# Designing a nanobody against Cmr5

The target is the bacterial CRISPR type III-B/RAMP module-associated protein Cmr5: MISQNQKRAAYALEKVKAYLYSLKSEKDKKEFKSFVAGLPAMILQNGFGLTMAFLLSKQKDSEKTKQKVAFDQIKEWVVECSEITKNYFKDTNARSNDKDFLLHINKLDQIQYRTIQQEALNLLEWIKRYAAAFVIDEGD

The starting nanobody, numbered sequentially along its chain: QVQLQESGGGLVQAGGSLRLSCAASGSISSKDLMGWYRQAPGKQREFVAISFFDITLYAGSVKGRFTISRDNAKNTVYLQMNSLEPEDTAVYYCNVWIGDDSYWGQGTQVTVSA

The predicted pose of the binder on its target:
Amino acid sequence: MISQNQKRAAYALEKVKAYLYSLKSEKDKKEFKSFVAGLPAMILQNGFGLTMAFLLSKQKDSEKTKQKVAFDQIKEWVVECSEITKNYFKDTNARSNDKDFLLHINKLDQIQYRTIQQEALNLLEWIKRYAAAFVIDEGD
Amino acid sequence: QVQLQESGGGLVQAGGSLRLSCAASGSISSKDLMGWYRQAPGKQREFVAISFFDITLYAGSVKGRFTISRDNAKNTVYLQMNSLEPEDTAVYYCNVWIGDDSYWGQGTQVTVSA
């Protein structure tokens, strides 16, 4: 039986590989690695909801930003994939609407909020690990 | 570095209104996420309202009563608070994100009496 942590690892591997493969330049790959390495601290300092709003706020009409990629990966995981959190969203438009996702996070009770925050942090540990494995920085 | 200064807090009776202001020392673009948070004694700081681009989001407890707005020429964000309730009593904080960094003001006290 596959554990939830094994499912997080498989999801993160697939998504990190796919995104990095889509990038044209090594500079962009290094920027993604550095960016995701900092996301857990951002969540711990500012909270899950504010961090997700920040990531969404950086989307652009003409291009998919690294912030929007991270937003999409974390949102898809907690809304659609995680057996721990997906039921928080079952009767909502969060799956198809980013604004509704952010609004619904604000309605979670304290236990649910801490649970979804920890679930996002657990996923991000794998995203960081795979980004570090696939992207070699000059300071490595 | 950006400095934020909140103003407009005070004592008001239930059902009343207040308008909070937050002035930033540097230029704030419409793309930057700006918002209001509040903290009551002994409680965690909680989300009230945020604005970026044409998106606004409100906490369920304030939706329909509070309105966030901004004046980019003055680098100022506002929170219009109507139909105030005693449960709205808190220190209200302005927040702005520039790049990957978050900046907070020192807060302004709002007290709503029955």
């Amino acid at each position: 039986m596959i554990s939830q942590n094994q499912k997080r690892a498989a999801y993160a591997l697939e998504k990190v590989k796919a995104y990095l493969y889509s990038l044209k330049s090594e500079k962009d790959k290094k920027e993604f690695k550095s960016f995701v390495a900092g996301l857990p601290a951002m969540i711990l300092q500012n909270g899950f909801g504010l961090t997700m709003a920040f990531l969404l706020s950086k989307q652009k009409d003409s291009e998919k930003t690294k912030q929007k990629v991270a937003f999409d990966q974390i949102k898809e995981w907690v809304v659609e994939c995680s057996e721990i959190t997906k039921n928080y969203f079952k009767d909502t438009n969060a799956r198809s609407n980013d604004k509704d996702f952010l609004l619904h996070i604000n309605k979670l009770d304290q236990i649910q909020y801490r649970t979804i925050q920890q679930e996002a942090l657990n996923l991000l540990e794998w995203i960081k690990r795979y980004a570090a494995a696939f992207v070699i920085d000059e300071g490595d | 570095q950006v400095q934020l200064q909140e103003s407009g807090g005070g004592l008001v009776q239930a059902g009343g209104s207040l308008r909070l202001s937050c002035a930033a020392s540097g230029s704030i673009s419409s793309k930057d996420l700006m918002g209001w948070y509040r903290q009551a004694p002994g409680k965690q700081r909680e989300f009230v309202a945020i604005s970026f681009f044409d998106i606004t989001l409100y906490a369920g407890s304030v939706k329909g009563r509070f309105t966030i707005s901004r004046d980019n020429a003055k680098n100022t964000v506002y929170l219009q608070m109507n139909s105030l309730e005693p449960e709205d009593t808190a220190v209200y904080y302005c927040n702005v994100w520039i790049g990957d960094d978050s900046y907070w003001g020192q807060g302004t006290q709002v007290t709503v009496s029955a």

All structures and outcomes here come from computer predictions, not measurements, and real binding may differ.

## Mutant 1

Should we expect L33F+I55L to boost binding?

Result: No, a decline is predicted. The changes enlarge a CDR1 side chain and reshape one in CDR2, but neither design has a reliable placement on the target. The starting nanobody remains the parent sequence, the best design so far.

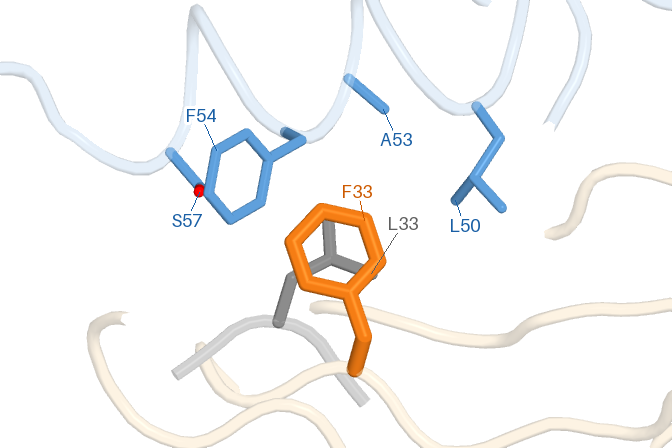
L33F near target Leu50, Ala53, Phe54 and Ser57, with the old side chain gray, the new one orange and target residues blue. Each close-up shows one of several predicted models, with close polar atoms joined by dashes; the text follows the consensus of the predictions, so the two can differ.

## Mutant 2

Is L33P+Y58I+W97F+D100V likely to hurt the interaction?

Result: Yes, it likely does. These changes span all three CDRs, restricting the backbone at 33 and removing a charge at 100. Docking remains uncertain, so contacts cannot explain the decline. The parent sequence stays.

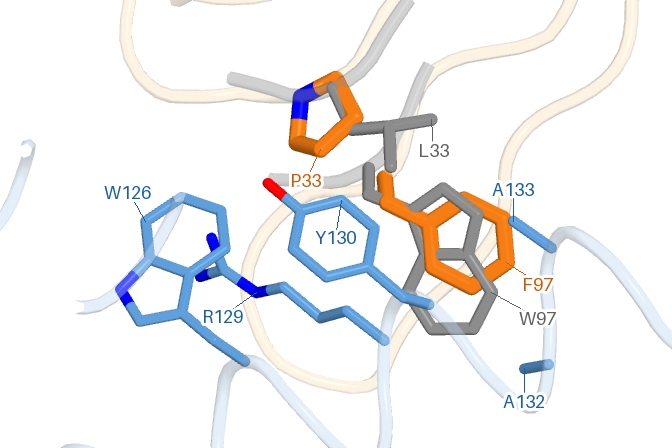
W97F and L33P near target Trp126, Arg129 and Tyr130, with the old binder overlaid on the new pose.

## Mutant 3

If we make L33I, do we lose affinity?

Result: Yes, predicted affinity falls. Isoleucine matches leucine in size but branches closer to the backbone. With neither design placed reliably, the cause is unclear, and we keep Leu33.

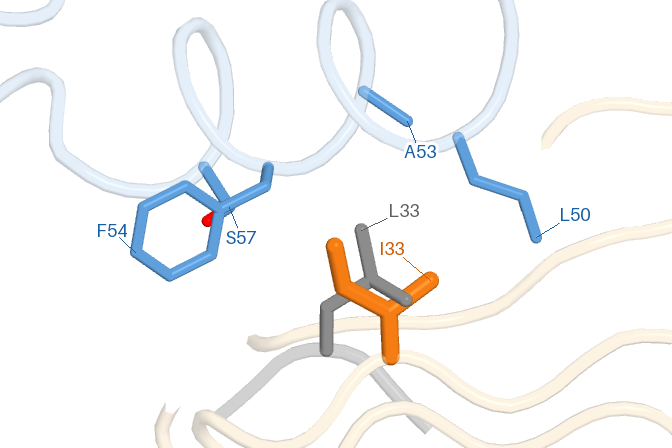
L33I with target Leu50, Ala53, Phe54 and Ser57.

## Mutant 4

Should L33F+F52Y+I55R+N95Y go into the affinity-maturation round?

Result: No, it is predicted to undermine binding. Extra aromatic bulk in CDR1 and CDR3, with a hydroxyl and a positive charge in CDR2, yields no dependable interface to interpret.

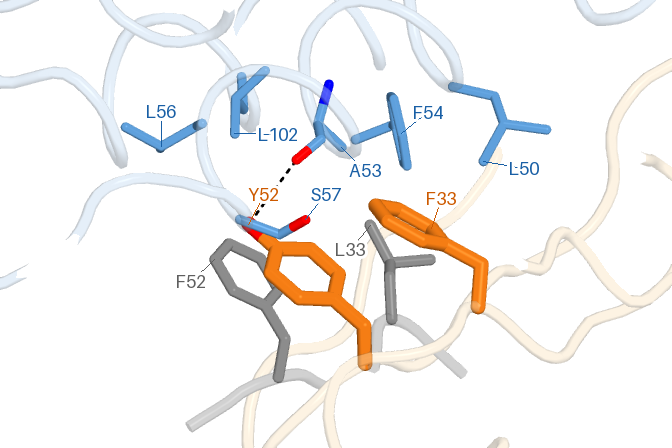
L33F and F52Y near target Ala53, Phe54, Leu56 and Ser57.

## Mutant 5

Should we expect T56H to strengthen binding?

Result: No, expect a decline. A larger polar ring in CDR2 leaves the placement unresolved, so no contact accounts for the difference. Thr56 stays.

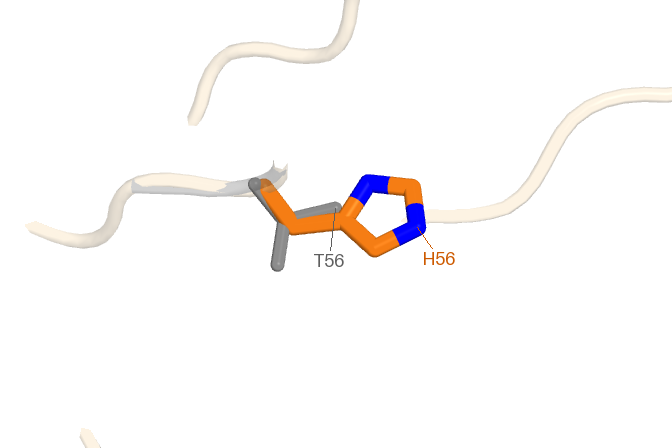
T56H with the old binder overlaid on the new pose and no target residue near enough to draw.

## Mutant 6

Is L33F+G99T likely to harm the interaction?

Result: Yes, the model suggests so. CDR1 gains a ring and CDR3 loses a flexible glycine, but there are still no trustworthy contacts to compare. Neither change is kept.

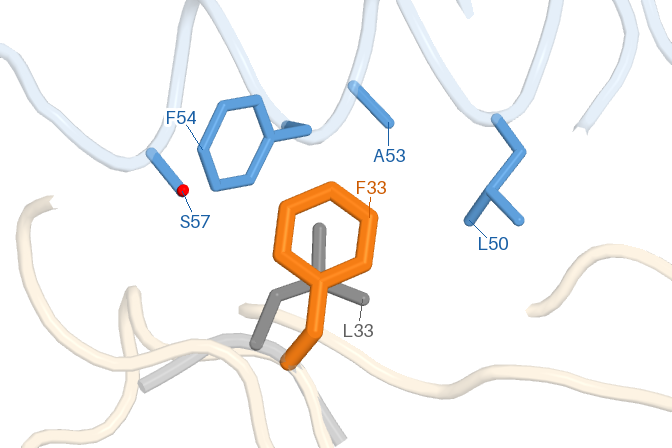
L33F beside target Leu50, Ala53, Phe54 and Ser57.

## Mutant 7

If we make I50Y, do we lose affinity?

Result: No, we gain a great deal in the prediction. The nanobody now docks convincingly, with its CDR2 Tyr50 against Ala53 on a target helix. Alanine's tiny side chain plausibly leaves room for a broad ring to cover surface that isoleucine cannot. This becomes the parent sequence.

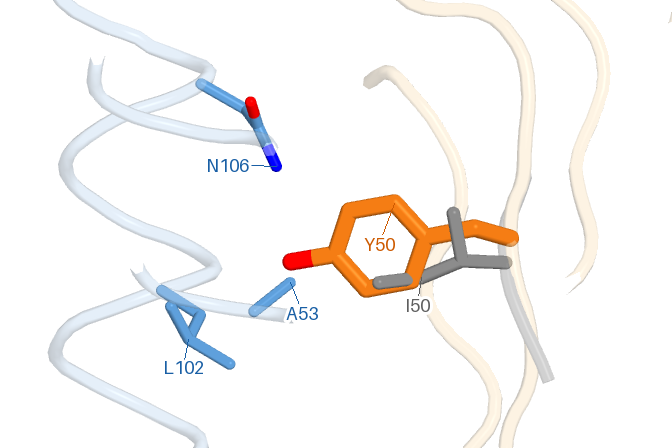
I50Y with target Ala53, Leu102 and Asn106.

## Mutant 8

Should Y50I+W97S go into the next round?

Result: No, predicted binding drops sharply, and the docking becomes uncertain again. The nanobody gives up both Tyr50 and the CDR3 Trp97 ring that covered target Met42, Asn46, Leu50 and Phe54. Serine probably cannot fill that largely hydrophobic patch, though restoring Ile50 might alone explain the loss.

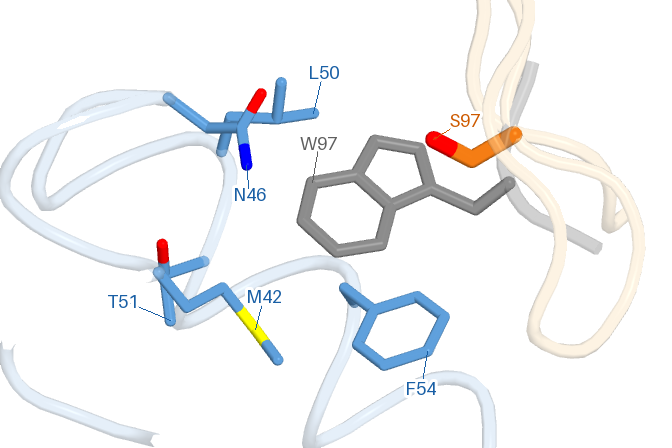
W97S with target Met42, Asn46, Leu50 and Phe54.

## Mutant 9

Should we expect F52S+D54E+N95F+W97F to boost binding?

Result: Yes, a boost is likely. In CDR3, Phe95 rests on target Leu50, which Asn95 only grazed, and Phe97 keeps the contacts of tryptophan. In CDR2, Ser52 merely brushes target Ser57, whereas Phe52 lay against target Leu56, Ser57 and Leu102. Glu54 reaches target Ser57 and Gln59 where aspartate had no steady partner, although it approaches the like-charged target Asp61.

Elsewhere, the nanobody's Lys31 gains a backbone hydrogen bond to target Lys58, and its Gln44 meets target Gln110. Its Leu33 trades target Leu50 for Ser57, and its Asp100 leaves target Phe54. Covering target Leu50 with a hydrophobic ring may help, but no change is isolated. All four enter the parent sequence.

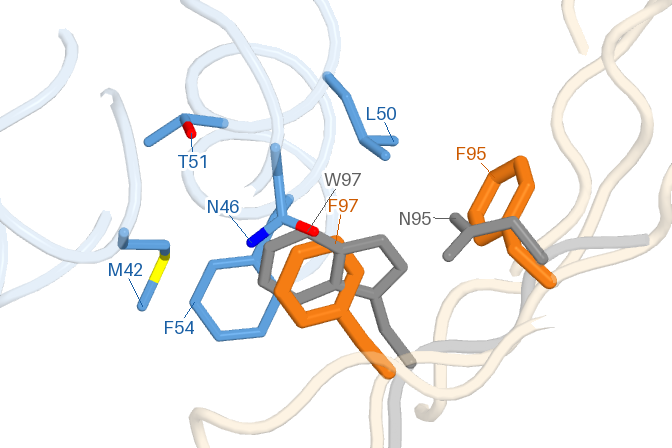
W97F and N95F with target Met42, Asn46, Leu50 and Phe54.

## Mutant 10

Is L33I+L57Y+F97R+D100T likely to hurt the interaction?

Result: Yes, probably severely, and no reliable placement remains. In the parent sequence, Leu33 lies against target Ala53, Phe54 and Ser57, CDR2 Leu57 against target Lys99, Leu102 and Leu103, and Asp100 against target Met42. A charged arginine seems ill suited to the hydrophobic site of Phe97, but any of the changes could contribute. None is kept.

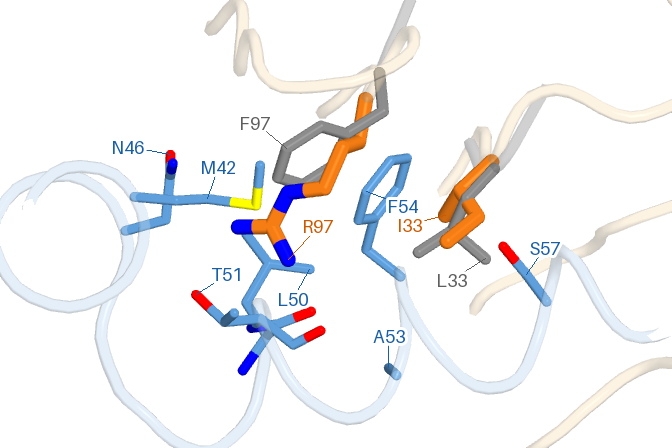
F97R and L33I overlaid on the earlier pose, near target Met42, Leu50, Phe54 and Ser57.

## Mutant 11

If we make S52F+F97W, do we lose affinity?

Result: Yes, computed affinity falls steeply. The restored rings touch more of the target: Phe52 reaches its Leu56 and Ser57, and Trp97 adds its Thr51. However, the nanobody's Lys31 loses its hydrogen bond to target Lys58, and its Leu33 and Glu54 leave target Ser57. The extra bulk may prevent neighboring residues from settling. We keep Ser52 and Phe97.

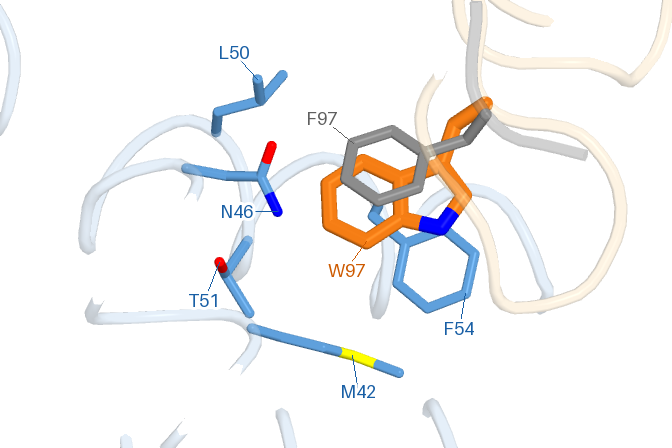
F97W with target Met42, Leu50, Thr51 and Phe54.

## Mutant 12

Should L33V+I55L+F97E+S102H go into the affinity-maturation round?

Result: No, it is predicted to weaken binding greatly, leaving the docking unresolved. Leu33 is shortened, and Ile55, which touched target Leu56, Ser57 and Lys99, is reshaped. CDR3 loses Ser102, which hydrogen-bonded to target Asn46, and trades Phe97 for a charge. Burying glutamate would probably be costly, but its share of the loss is unknown.

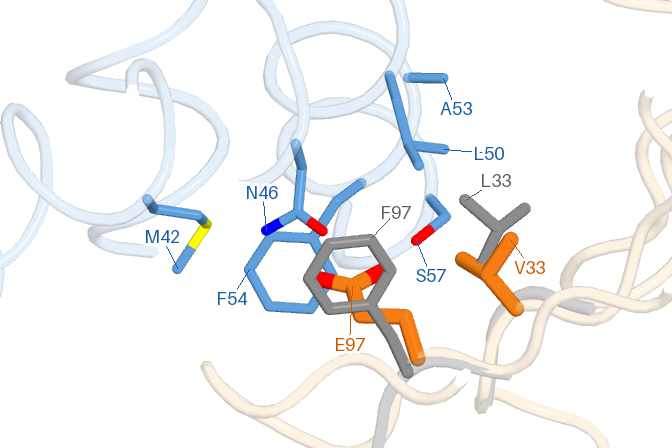
F97E and L33V overlaid on the earlier pose, near target Met42, Leu50, Ala53 and Phe54.

## Mutant 13

Should we expect K31F+S52F+F97R+D100T to improve binding?

Result: No, expect a large decline. The nanobody adopts a different pose. Its Phe31 meets target Leu50 instead of bonding to Lys58, and its Phe52 touches target Ala53. Arg97 hydrogen-bonds to the target backbone at Asn106 and Leu108 and leans on target Tyr113. Thr100 forms a backbone hydrogen bond with target Gln110 and touches target Tyr113 and Arg114.

These new contacts apparently cannot replace CDR3's hold on the hydrophobic patch. The parent sequence stays.

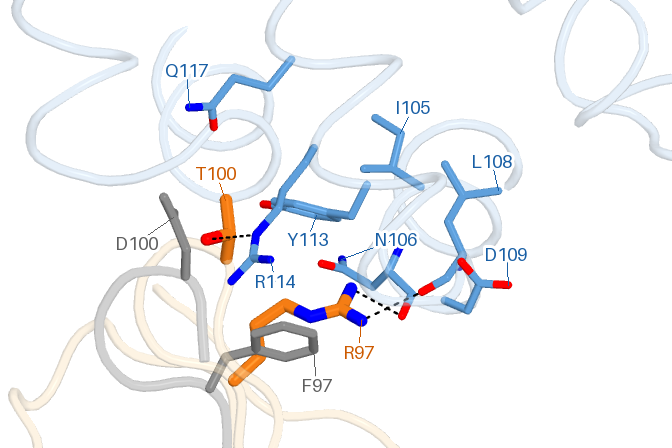
F97R and D100T near target Asn106, Leu108, Tyr113 and Arg114, with the old binder overlaid on the new pose.

## Mutant 14

Is D32K+I55V+L57F+F95H likely to damage the interaction?

Result: Yes, heavy damage is predicted, with no dependable docking. CDR1 Asp32 formed a salt bridge with target Lys58, which a lysine would be expected to repel. The other changes resize two hydrophobic CDR2 contacts and make the ring facing target Leu50 more polar. Their effects cannot be separated, and all are dropped.

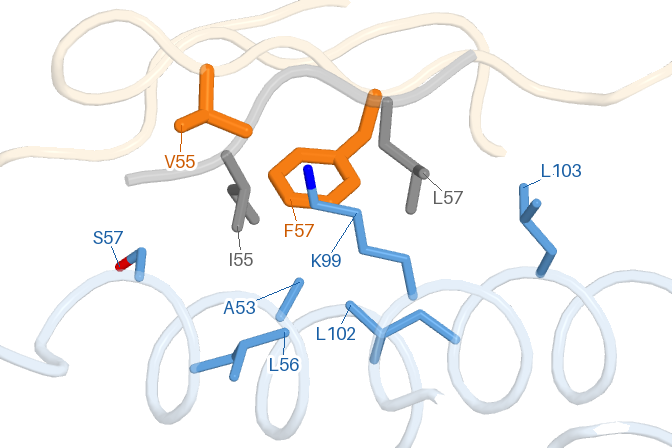
L57F and I55V overlaid on the earlier pose, near target Leu56, Lys99, Leu102 and Leu103.

## Mutant 15

If we make L33I in the present parent sequence, do we lose affinity?

Result: Yes, modelled affinity plunges. Leu33 fits against target Ala53, Phe54 and Ser57, and this change alone makes the whole placement uncertain. Since the two side chains are similar in size and hydrophobicity, shape probably matters here. Leucine stays.

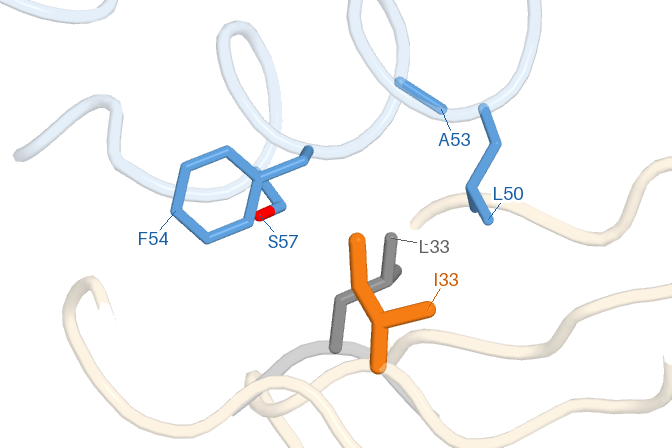
L33I next to target Leu50, Ala53, Phe54 and Ser57.

## Mutant 16

Should I55F+D100N go into the next round?

Result: Yes, it is predicted to boost binding. Phe55 retains isoleucine's contacts with target Leu56, Ser57 and Lys99 and extends to target Ala53 and Leu102. Asn100 stays against target Met42 and adds target Phe35. A broader ring and a neutral amide may both suit these largely nonpolar surroundings, though neither is tested alone. Both join the parent sequence.

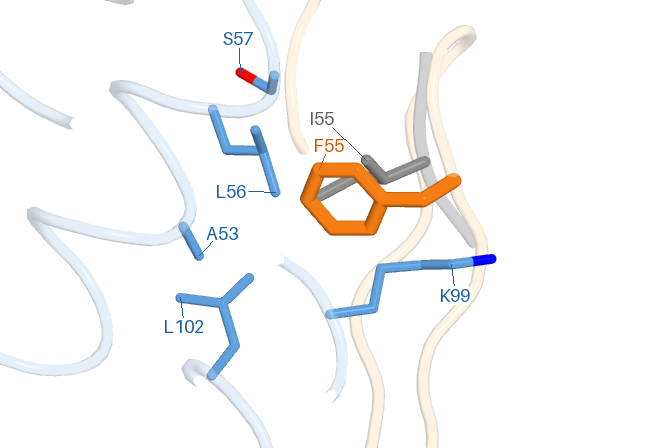
I55F with target Ala53, Leu56, Ser57, Lys99 and Leu102.

## Mutant 17

Should we expect L33G to boost binding?

Result: No, expect a steep decline. Glycine removes the side chain that met target Ala53, Phe54 and Ser57, and the docking is no longer reliable. An unfilled space or a looser CDR1 could be responsible. We keep Leu33.

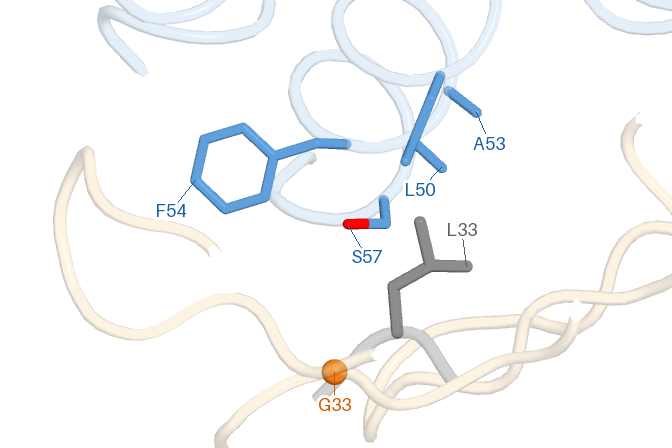
L33G with target Leu50, Ala53, Phe54 and Ser57.

## What Cmr5 wants from a binder

The best design is mutant 16, which carries I50Y+F52S+D54E+I55F+N95F+W97F+D100N. Its interface is confidently modelled, and its predicted binding is far better than that of the starting nanobody.

Its sequence: QVQLQESGGGLVQAGGSLRLSCAASGSISSKDLMGWYRQAPGKQREFVAYSSFEFTLYAGSVKGRFTISRDNAKNTVYLQMNSLEPEDTAVYYCFVFIGNDSYWGQGTQVTVSA

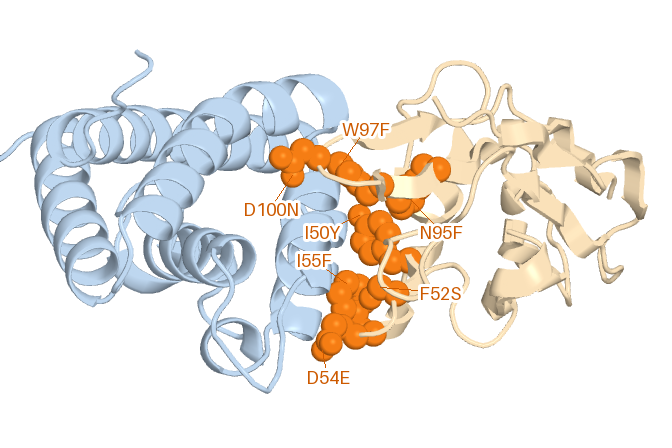
The final complex, with the target pale blue, the binder pale orange and side chains that differ from the start as orange spheres.

The predictions favor aromatic cover for the target's helical surface around Leu50, Ala53 and Phe54. The nanobody's Tyr50 has the clearest support, as a single change. Phe95 and Phe97, with framework Tyr37 and Trp104, also surround target Leu50. Position 33 favors leucine over both isoleucine and glycine.

In CDR2, the preferred design sets hydrophobic Phe55 and Leu57 against target Lys99 and Leu102, with a small serine at 52. Polar contacts complete the interface: the nanobody's Asp32 and Lys31 engage target Lys58, its Ser102 bonds to target Asn46, its Glu54 meets target Ser57 and Gln59, and its neutral Asn100 touches target Phe35 and Met42.

The predictions argue against replacing Leu33 or restoring Phe52 and Trp97 together. Charge at 97 and lysine at 32 also look unfavorable, though that evidence comes only from combined changes.